The target was a bacterial DUF6883 domain-containing protein.

Target sequence: MKLPGRDRAFVPERKLTAYLLSLSHPVGRAKARFFHRFGFDASNTDLLRDELLALALARHADVARTEHTAYGTKYVVDGSLSTPSGDEVVVRTVWMIEKSEPDARRFVTAYPA

Starting antibody Fv (heavy chain H: and light chain L:, each numbered sequentially; target residues unprefixed): VH: QVQLVQSGAEVKKPGSSVKVSCKASGGTIRKLVISWVRQAPGQGLEWMGWINPKHGTTNYAQKFQGRVIITADESSNTAYMELNSLKSEDTAVYYCAKGVKIKSKHAVIINTGALDIWGQGTMVTVSS VL: DIVLTQTPLSLPVSLGDQASISCRSSQSVLDDYGDNLLHWYLQKPGQSPKLLIYKASNRYSGVPDRFSGSGSGTDFTLKISRVEAEDLGVYFCSQALLNRPTTFGAGTKLELK

Predicted starting complex, target first:
Amino acid sequence: MKLPGRDRAFVPERKLTAYLLSLSHPVGRAKARFFHRFGFDASNTDLLRDELLALALARHADVARTEHTAYGTKYVVDGSLSTPSGDEVVVRTVWMIEKSEPDARRFVTAYPA
Amino acid sequence: QVQLVQSGAEVKKPGSSVKVSCKASGGTIRKLVISWVRQAPGQGLEWMGWINPKHGTTNYAQKFQGRVIITADESSNTAYMELNSLKSEDTAVYYCAKGVKIKSKHAVIINTGALDIWGQGTMVTVSS
Amino acid sequence: DIVLTQTPLSLPVSLGDQASISCRSSQSVLDDYGDNLLHWYLQKPGQSPKLLIYKASNRYSGVPDRFSGSGSGTDFTLKISRVEAEDLGVYFCSQALLNRPTTFGAGTKLELK
Repeated sequence: MKLPGRDRAFVPERKLTAYLLSLSHPVGRAKARFFHRFGFDASNTDLLRDELLALALARHADVARTEHTAYGTKYVVDGSLSTPSGDEVVVRTVWMIEKSEPDARRFVTAYPA
Repeated sequence: QVQLVQSGAEVKKPGSSVKVSCKASGGTIRKLVISWVRQAPGQGLEWMGWINPKHGTTNYAQKFQGRVIITADESSNTAYMELNSLKSEDTAVYYCAKGVKIKSKHAVIINTGALDIWGQGTMVTVSS
Repeated sequence: DIVLTQTPLSLPVSLGDQASISCRSSQSVLDDYGDNLLHWYLQKPGQSPKLLIYKASNRYSGVPDRFSGSGSGTDFTLKISRVEAEDLGVYFCSQALLNRPTTFGAGTKLELK
């Protein structure tokens, strides 16, 4: 099973700049240290966005877990990212289909698998 | 069986620029990390920088920051190193080389930075 | 920058001798995955360098088993159990830690007495 409607996946820029790549964010800074280590930072957010979107579209990116909530459904998708440092890393990504926006697949978070 | 073939020797005047090419065969340059290393006559090896062509990202040694531009062209399967404002101490053989990547035990592919395939070298002579 | 100090700078040998070359790093070259990113090359006159040992102790494809590497952290050794004529040349150590400039040792010339 793949992420439903994965061709409509999107990654909000603020999710990258204010959370996933923010070394000062109280919850996200451990994730930010991971991505910074491999060459992702605030100066190249388009690279991380494009890798996350490619992960969602990958032929081998199966949904590992589904969570139903009052506000919609979360999908967990594992896959690899090619990094600016020339490494490849396995990450767990979380995507959301909100009941209020059923046509969108919104990126929630990513972290090392 | 990746091979790297470099452009021919060049003679340059001080203050000019040189652009050395490095054409890959037996593999796509997009999958490689290409480093540039130089060696002045009778001297040791000096790393200049690398490029990851997939993302167009570069990393330069501090000594060359501002004078070196490393690029890649996927359509021609070729990497380039341009060195500007040449001085006599830039006289050297310039090598391109590809990095070795290995799978780690945590399913991570690591760029080791070891250079396993080298071009034949390009002599650049800077003289008045 | 990480400084690599090779000793000796010149190593005269007879064919059949054992040879030992030291490389000392100003800082640890151990990465977060437990690998020492310290590599050894041989350069013969008029040739490009050739990779011998990667990650301190791994022989590259086609390298004879008379070559061995050892060490960890800051102190590394390349050994040749029985020197052959084709082994003569200049040996370089190199470090390539992630997110650090790559550096080389000054070289050790292995030459006949």

Every structure and binding outcome here came from computation rather than experiment.

## Variant 1

The binder bearing N to F at position H:52, V to G at H:108 and N to R at H:111 was predicted to outperform the starting design. H:F52 traded hydrogen bonds to the T83 and P84 backbone for packing on G86. H:G108 gave up packing on V89, while neighbouring H:A107 gained a backbone hydrogen bond with V90. H:R111 added packing on D87. No substitution could be credited alone, and all three entered the template for later variants.

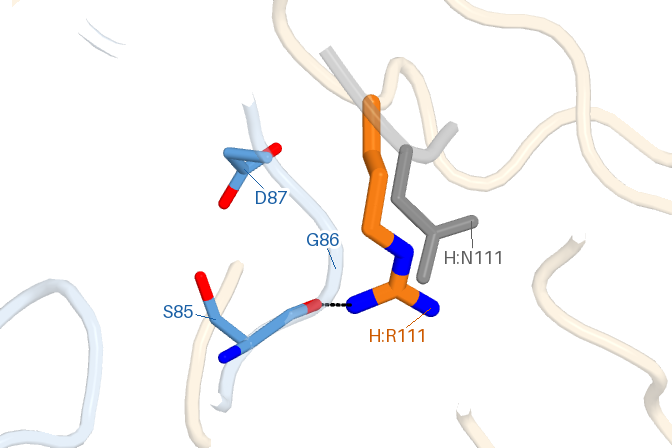
N to R at H:111 beside S85, G86 and D87, with the old side chain gray, the new one orange and target residues blue. Each close-up shows one of several predicted models, with close polar atoms joined by dashes; the text counts only contacts that most of the models share.

## Variant 2

Under V to H at position H:33, W to N at H:50 and Y to W at L:33, the modelled interface became much weaker. H:H33 gained a hydrogen bond to the S85 backbone and L:W33 packed on F38. However, the tryptophan's packing on S85 vanished at H:50, and L:L98 left R37 and F38. The new contacts apparently could not repay the lost packing.

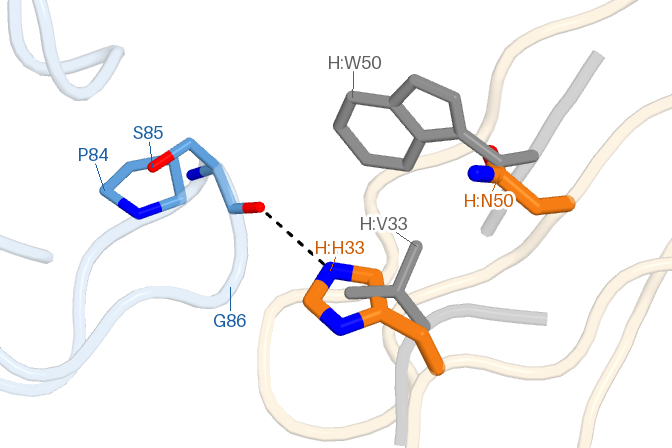
V to H at H:33 and W to N at H:50, with P84, S85 and G86.

## Variant 3

For K to S at position H:54 with G to I at H:108, predicted binding fell sharply. No reliable binding geometry emerged. H:K54 had formed a salt bridge with E51, which short, neutral serine could not reproduce, though the isoleucine may also have contributed.

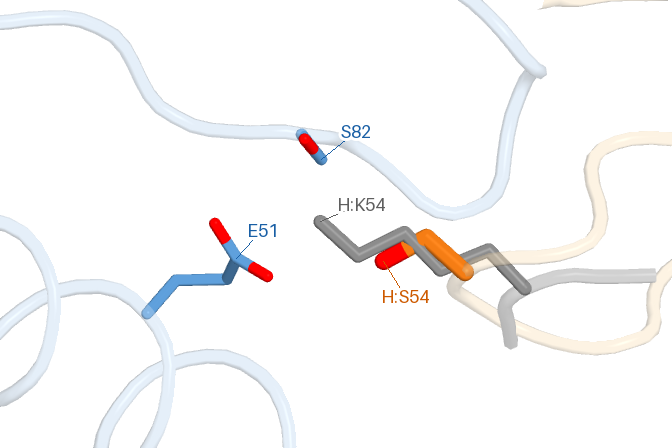
K to S at H:54, with E51 and S82.

## Variant 4

With V to Q at position H:100 and R to N at H:111, predicted binding weakened greatly. The complex could not be modelled with confidence. H:V100 had made no lasting target contact, whereas H:R111 had lain along S85 to D87. Asparagine had been accommodated there in the starting design, so its return was an incomplete explanation.

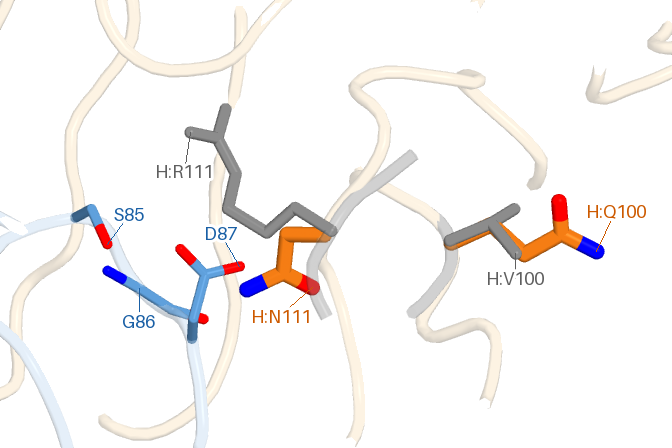
R to N at H:111 and V to Q at H:100, overlaid on the template's pose, with S85, G86 and D87.

## Variant 5

The binder bearing V to S at position H:33 and G to M at H:108 was predicted to fall far short of the template. H:S33 only grazed G86, where valine had packed. H:M108 reached V89, but the H:A107 backbone bond with V90 and H:R111 packing on D87 disappeared, suggesting a less well seated CDR-H3.

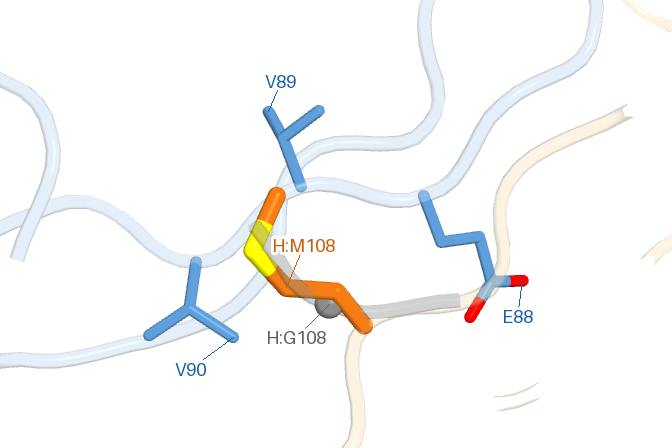
G to M at H:108, with E88, V89 and V90.

## Variant 6

Under W to I at position H:50 alone, the interface was predicted to be far weaker. The binder's placement became uncertain. Tryptophan had packed on S85, and given variant 2 as well, its broad ring seemed to supply a surface that smaller side chains could not.

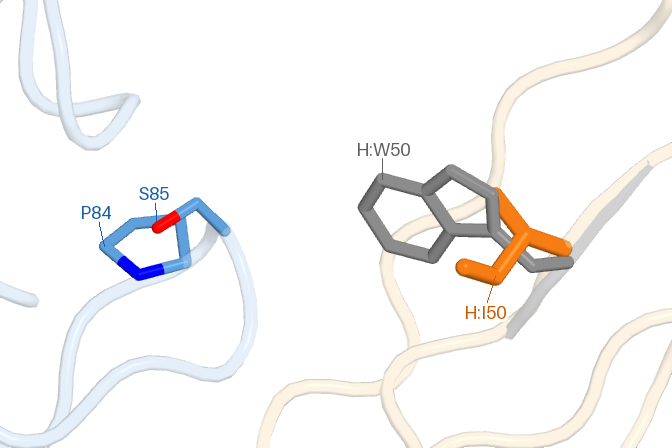
W to I at H:50, overlaid on the template's pose, with P84 and S85.

## Variant 7

The computed change for K to F at position H:54 with L to D at L:98 was a large decrease in binding. No dependable pose was found. Phenylalanine removed the charge that had paired with E51, and aspartate put a charge where leucine had packed on R37 and F38. Either could have been responsible.

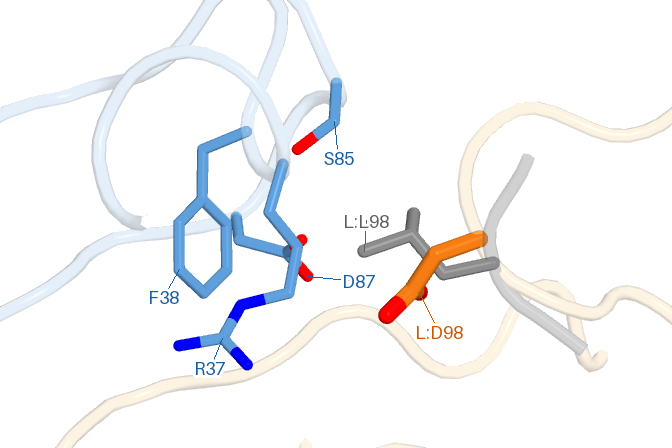
L to D at L:98, with R37, F38, S85 and D87.

## Variant 8

With H to N at position H:55, predicted binding weakened. Histidine had packed on L47, E51, T83 and P84 and hydrogen-bonded to the S82 backbone. Asparagine kept only the L47 packing and bonded to the T83 backbone instead, while H:T57 lost its hydrogen bond to P84. The ring probably filled this junction of helix and strand better.

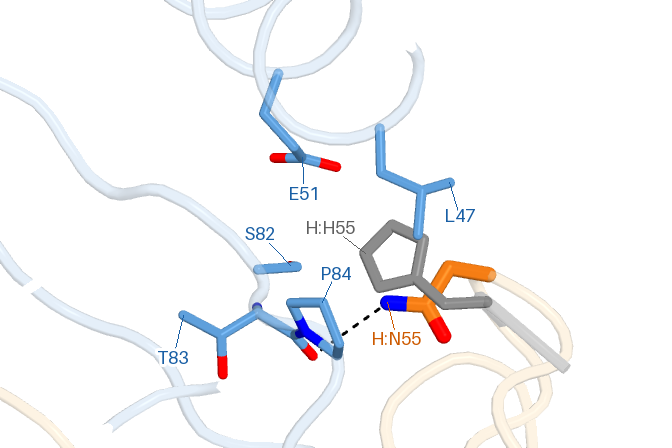
H to N at H:55, with L47, E51, S82, T83 and P84.

## Variant 9

The binder bearing A to F at position H:107 and L to M at L:37 was predicted to outperform the template. H:F107 kept the backbone bond with V90 and added packing on the helical aromatics F34 and F38, although L:L98 lost F38 and L:N99 lost its bond to R37. Neither residue at L:37 engaged the target steadily, making aromatic packing the likelier, though unisolated, cause. Both substitutions were carried forward.

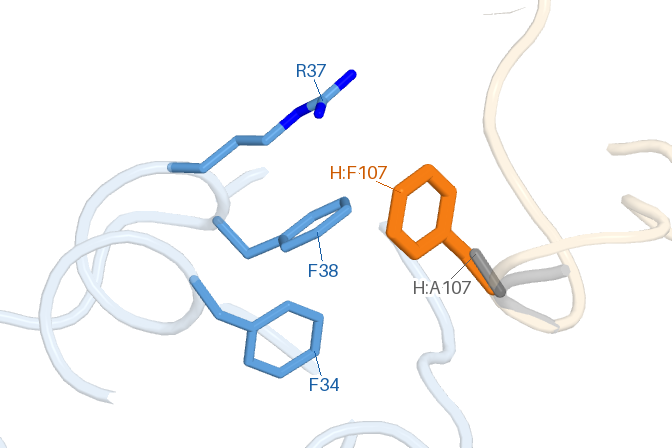
A to F at H:107, with F34, R37 and F38.

## Variant 10

Under K to Y at position H:31, K to R at H:54 and I to M at H:110, the modelled interface became weaker. H:Y31 lost the lysine's salt bridge with E88. H:R54 still paired with E51 but no longer packed on S82, and H:M110 packed on F38 and D87 as isoleucine had. Leaving E88 without that partner was one plausible cost.

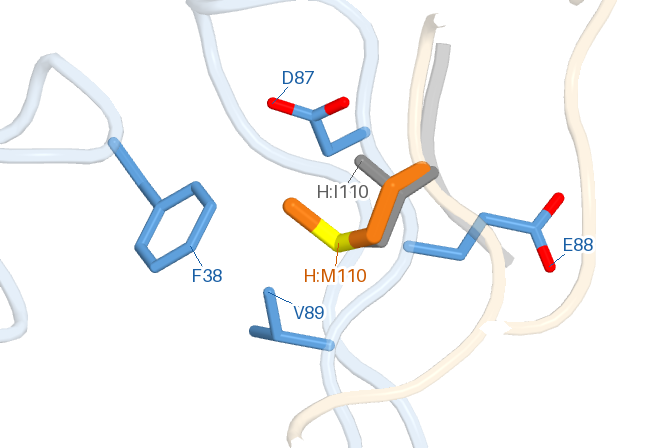
I to M at H:110, with F38, D87, E88 and V89.

## Variant 11

For F to Y at position H:107, predicted binding was essentially unchanged. Tyrosine preserved the packing on F34 and F38 and the backbone bond with V90, so its hydroxyl appeared tolerated but unnecessary. The template kept phenylalanine.

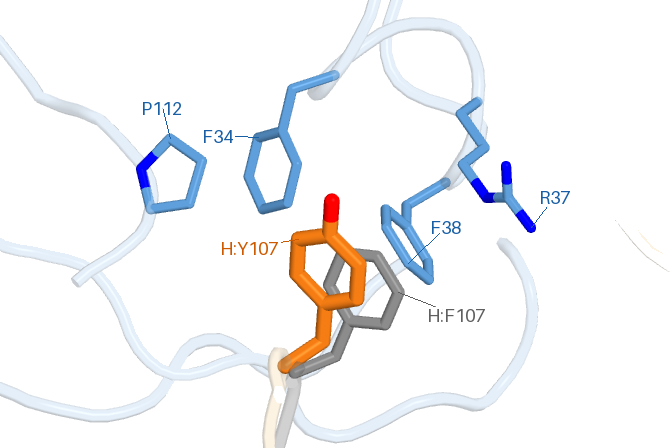
F to Y at H:107, with F34, R37, F38 and P112.

## Variant 12

With G to Q at position H:108, predicted binding improved. Glycine had only brushed E88 and V90, whereas glutamine packed on V90 and made a backbone hydrogen bond with it. H:I110 gained a backbone bond with E88, H:I109 packed on F38, and H:K101 replaced H:K31 as the salt-bridge partner of E88. Closer pairing of CDR-H3 with the target's strand seemed to outweigh the loss of H:F107 packing on F34. Glutamine joined the template.

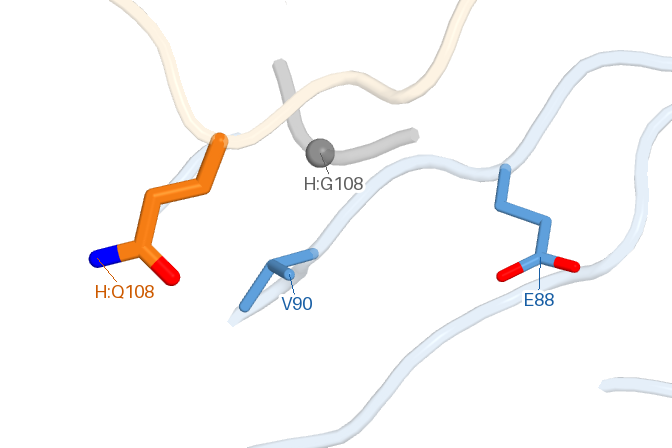
G to Q at H:108, with E88 and V90.

## Variant 13

The binder bearing H to R at position H:55, K to R at H:101 and I to L at H:110 was predicted to perform far below the template. H:R55 formed a salt bridge with E51, but H:K54 lost its own, and packing on L47 disappeared. H:R101 still paired with E88. H:L110 moved to D87, ceding the E88 backbone bond to H:I109, and H:Q108 lost its bond with V90. Both loops had changed, so the cause stayed ambiguous.

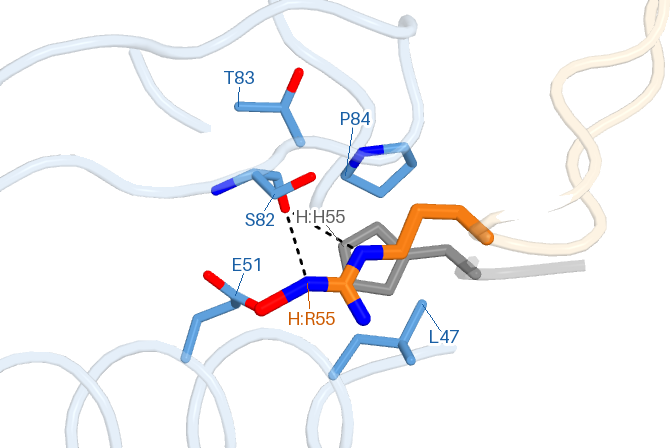
H to R at H:55, with L47, E51, S82, T83 and P84.

## Variant 14

Under I to N at position H:110, the computed interface became weaker. Asparagine retained the backbone bond with E88 but exchanged packing on that residue for another hydrogen bond. That bond, competing with water, may have been worth less than the nonpolar contact.

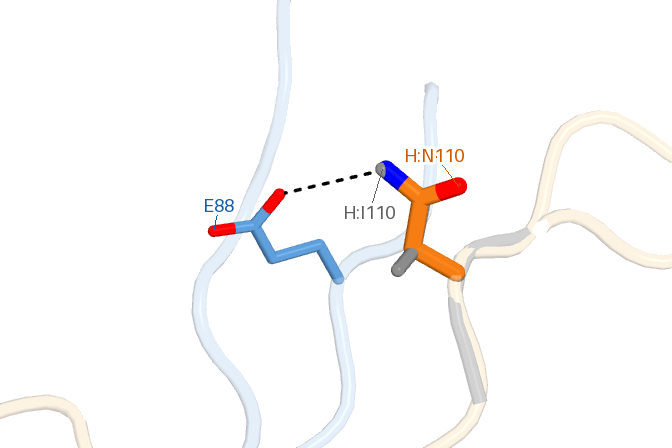
I to N at H:110, with E88.

## Variant 15

The predicted effect of F to Y at position H:52 with L to I at L:98 was a steep drop in binding. H:Y52 still packed on G86, and L:I98 kept F38 but lost R37. H:T112 also lost its hydrogen bond to the G86 backbone. These modest changes did not fully explain so large a decline.

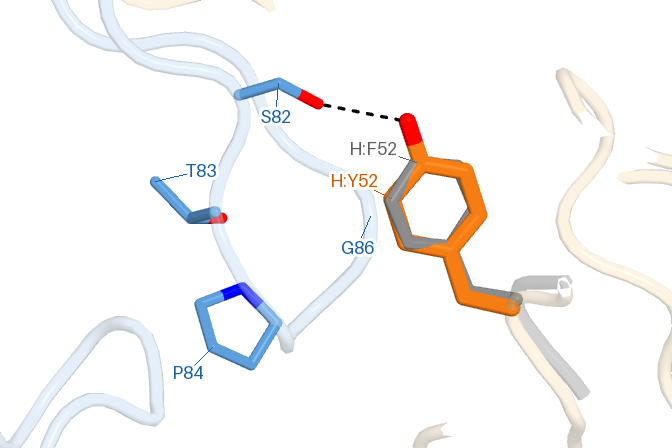
F to Y at H:52, with S82, T83, P84 and G86.

## Variant 16

With I to V at position H:110, predicted binding weakened greatly. Like leucine in variant 13, valine packed on D87, the E88 backbone bond passed to H:I109, and H:Q108 lost its bond with V90. H:I109 also left F38. Isoleucine's exact shape seemed to keep the loop aligned with the strand.

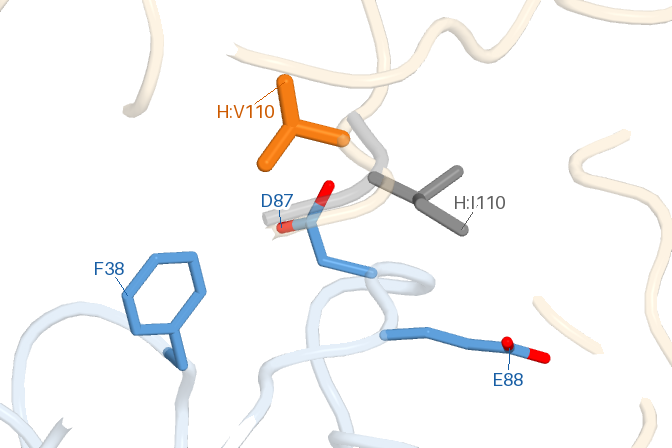
I to V at H:110, with F38, D87 and E88.

## What the predictions favored

Variant 12 was the best overall, with a confidently modelled interface and predicted binding far above the start. It carried H:F52, H:F107, H:Q108, H:R111 and L:M37.

Final sequence: VH: QVQLVQSGAEVKKPGSSVKVSCKASGGTIRKLVISWVRQAPGQGLEWMGWIFPKHGTTNYAQKFQGRVIITADESSNTAYMELNSLKSEDTAVYYCAKGVKIKSKHFQIIRTGALDIWGQGTMVTVSS VL: DIVLTQTPLSLPVSLGDQASISCRSSQSVLDDYGDNMLHWYLQKPGQSPKLLIYKASNRYSGVPDRFSGSGSGTDFTLKISRVEAEDLGVYFCSQALLNRPTTFGAGTKLELK

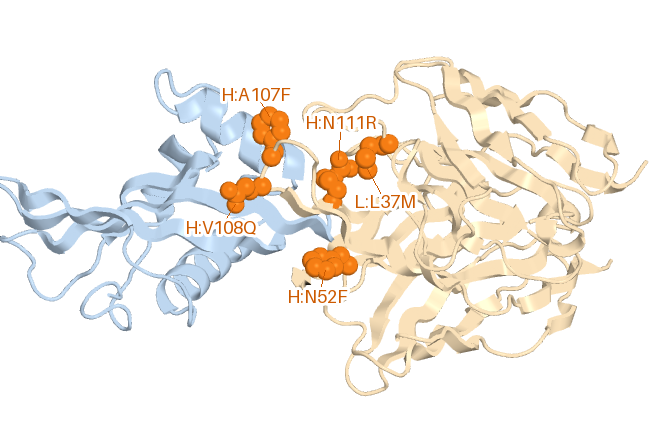
The final complex, with the target pale blue, the binder pale orange and side chains differing from the start as orange spheres.

The predictions favored backbone pairing of CDR-H3 with E88 and V90, supported by glutamine at H:108 and isoleucine at H:110. The acidic E51, E88 and D87 were met by positive side chains at H:K54, H:K101 and H:R111. The P84 to G86 loop suited broad rings at H:W50, H:F52 and H:H55, alongside H:V33 and H:T57. On the helix, F38 took hydrophobic packing from H:I109, L:Y33 and L:L98, and R37 paired with L:D32. Phenylalanine and tyrosine served equally at H:107.

Single substitutions argued against shrinking H:W50, exchanging H:H55 for asparagine, or making H:I110 shorter or polar. Combined substitutions cautioned, less directly, against removing the charge at H:54 or replacing H:V33 or L:L98. New polar contacts did not rescue variants that gave up close packing or the strand pairing.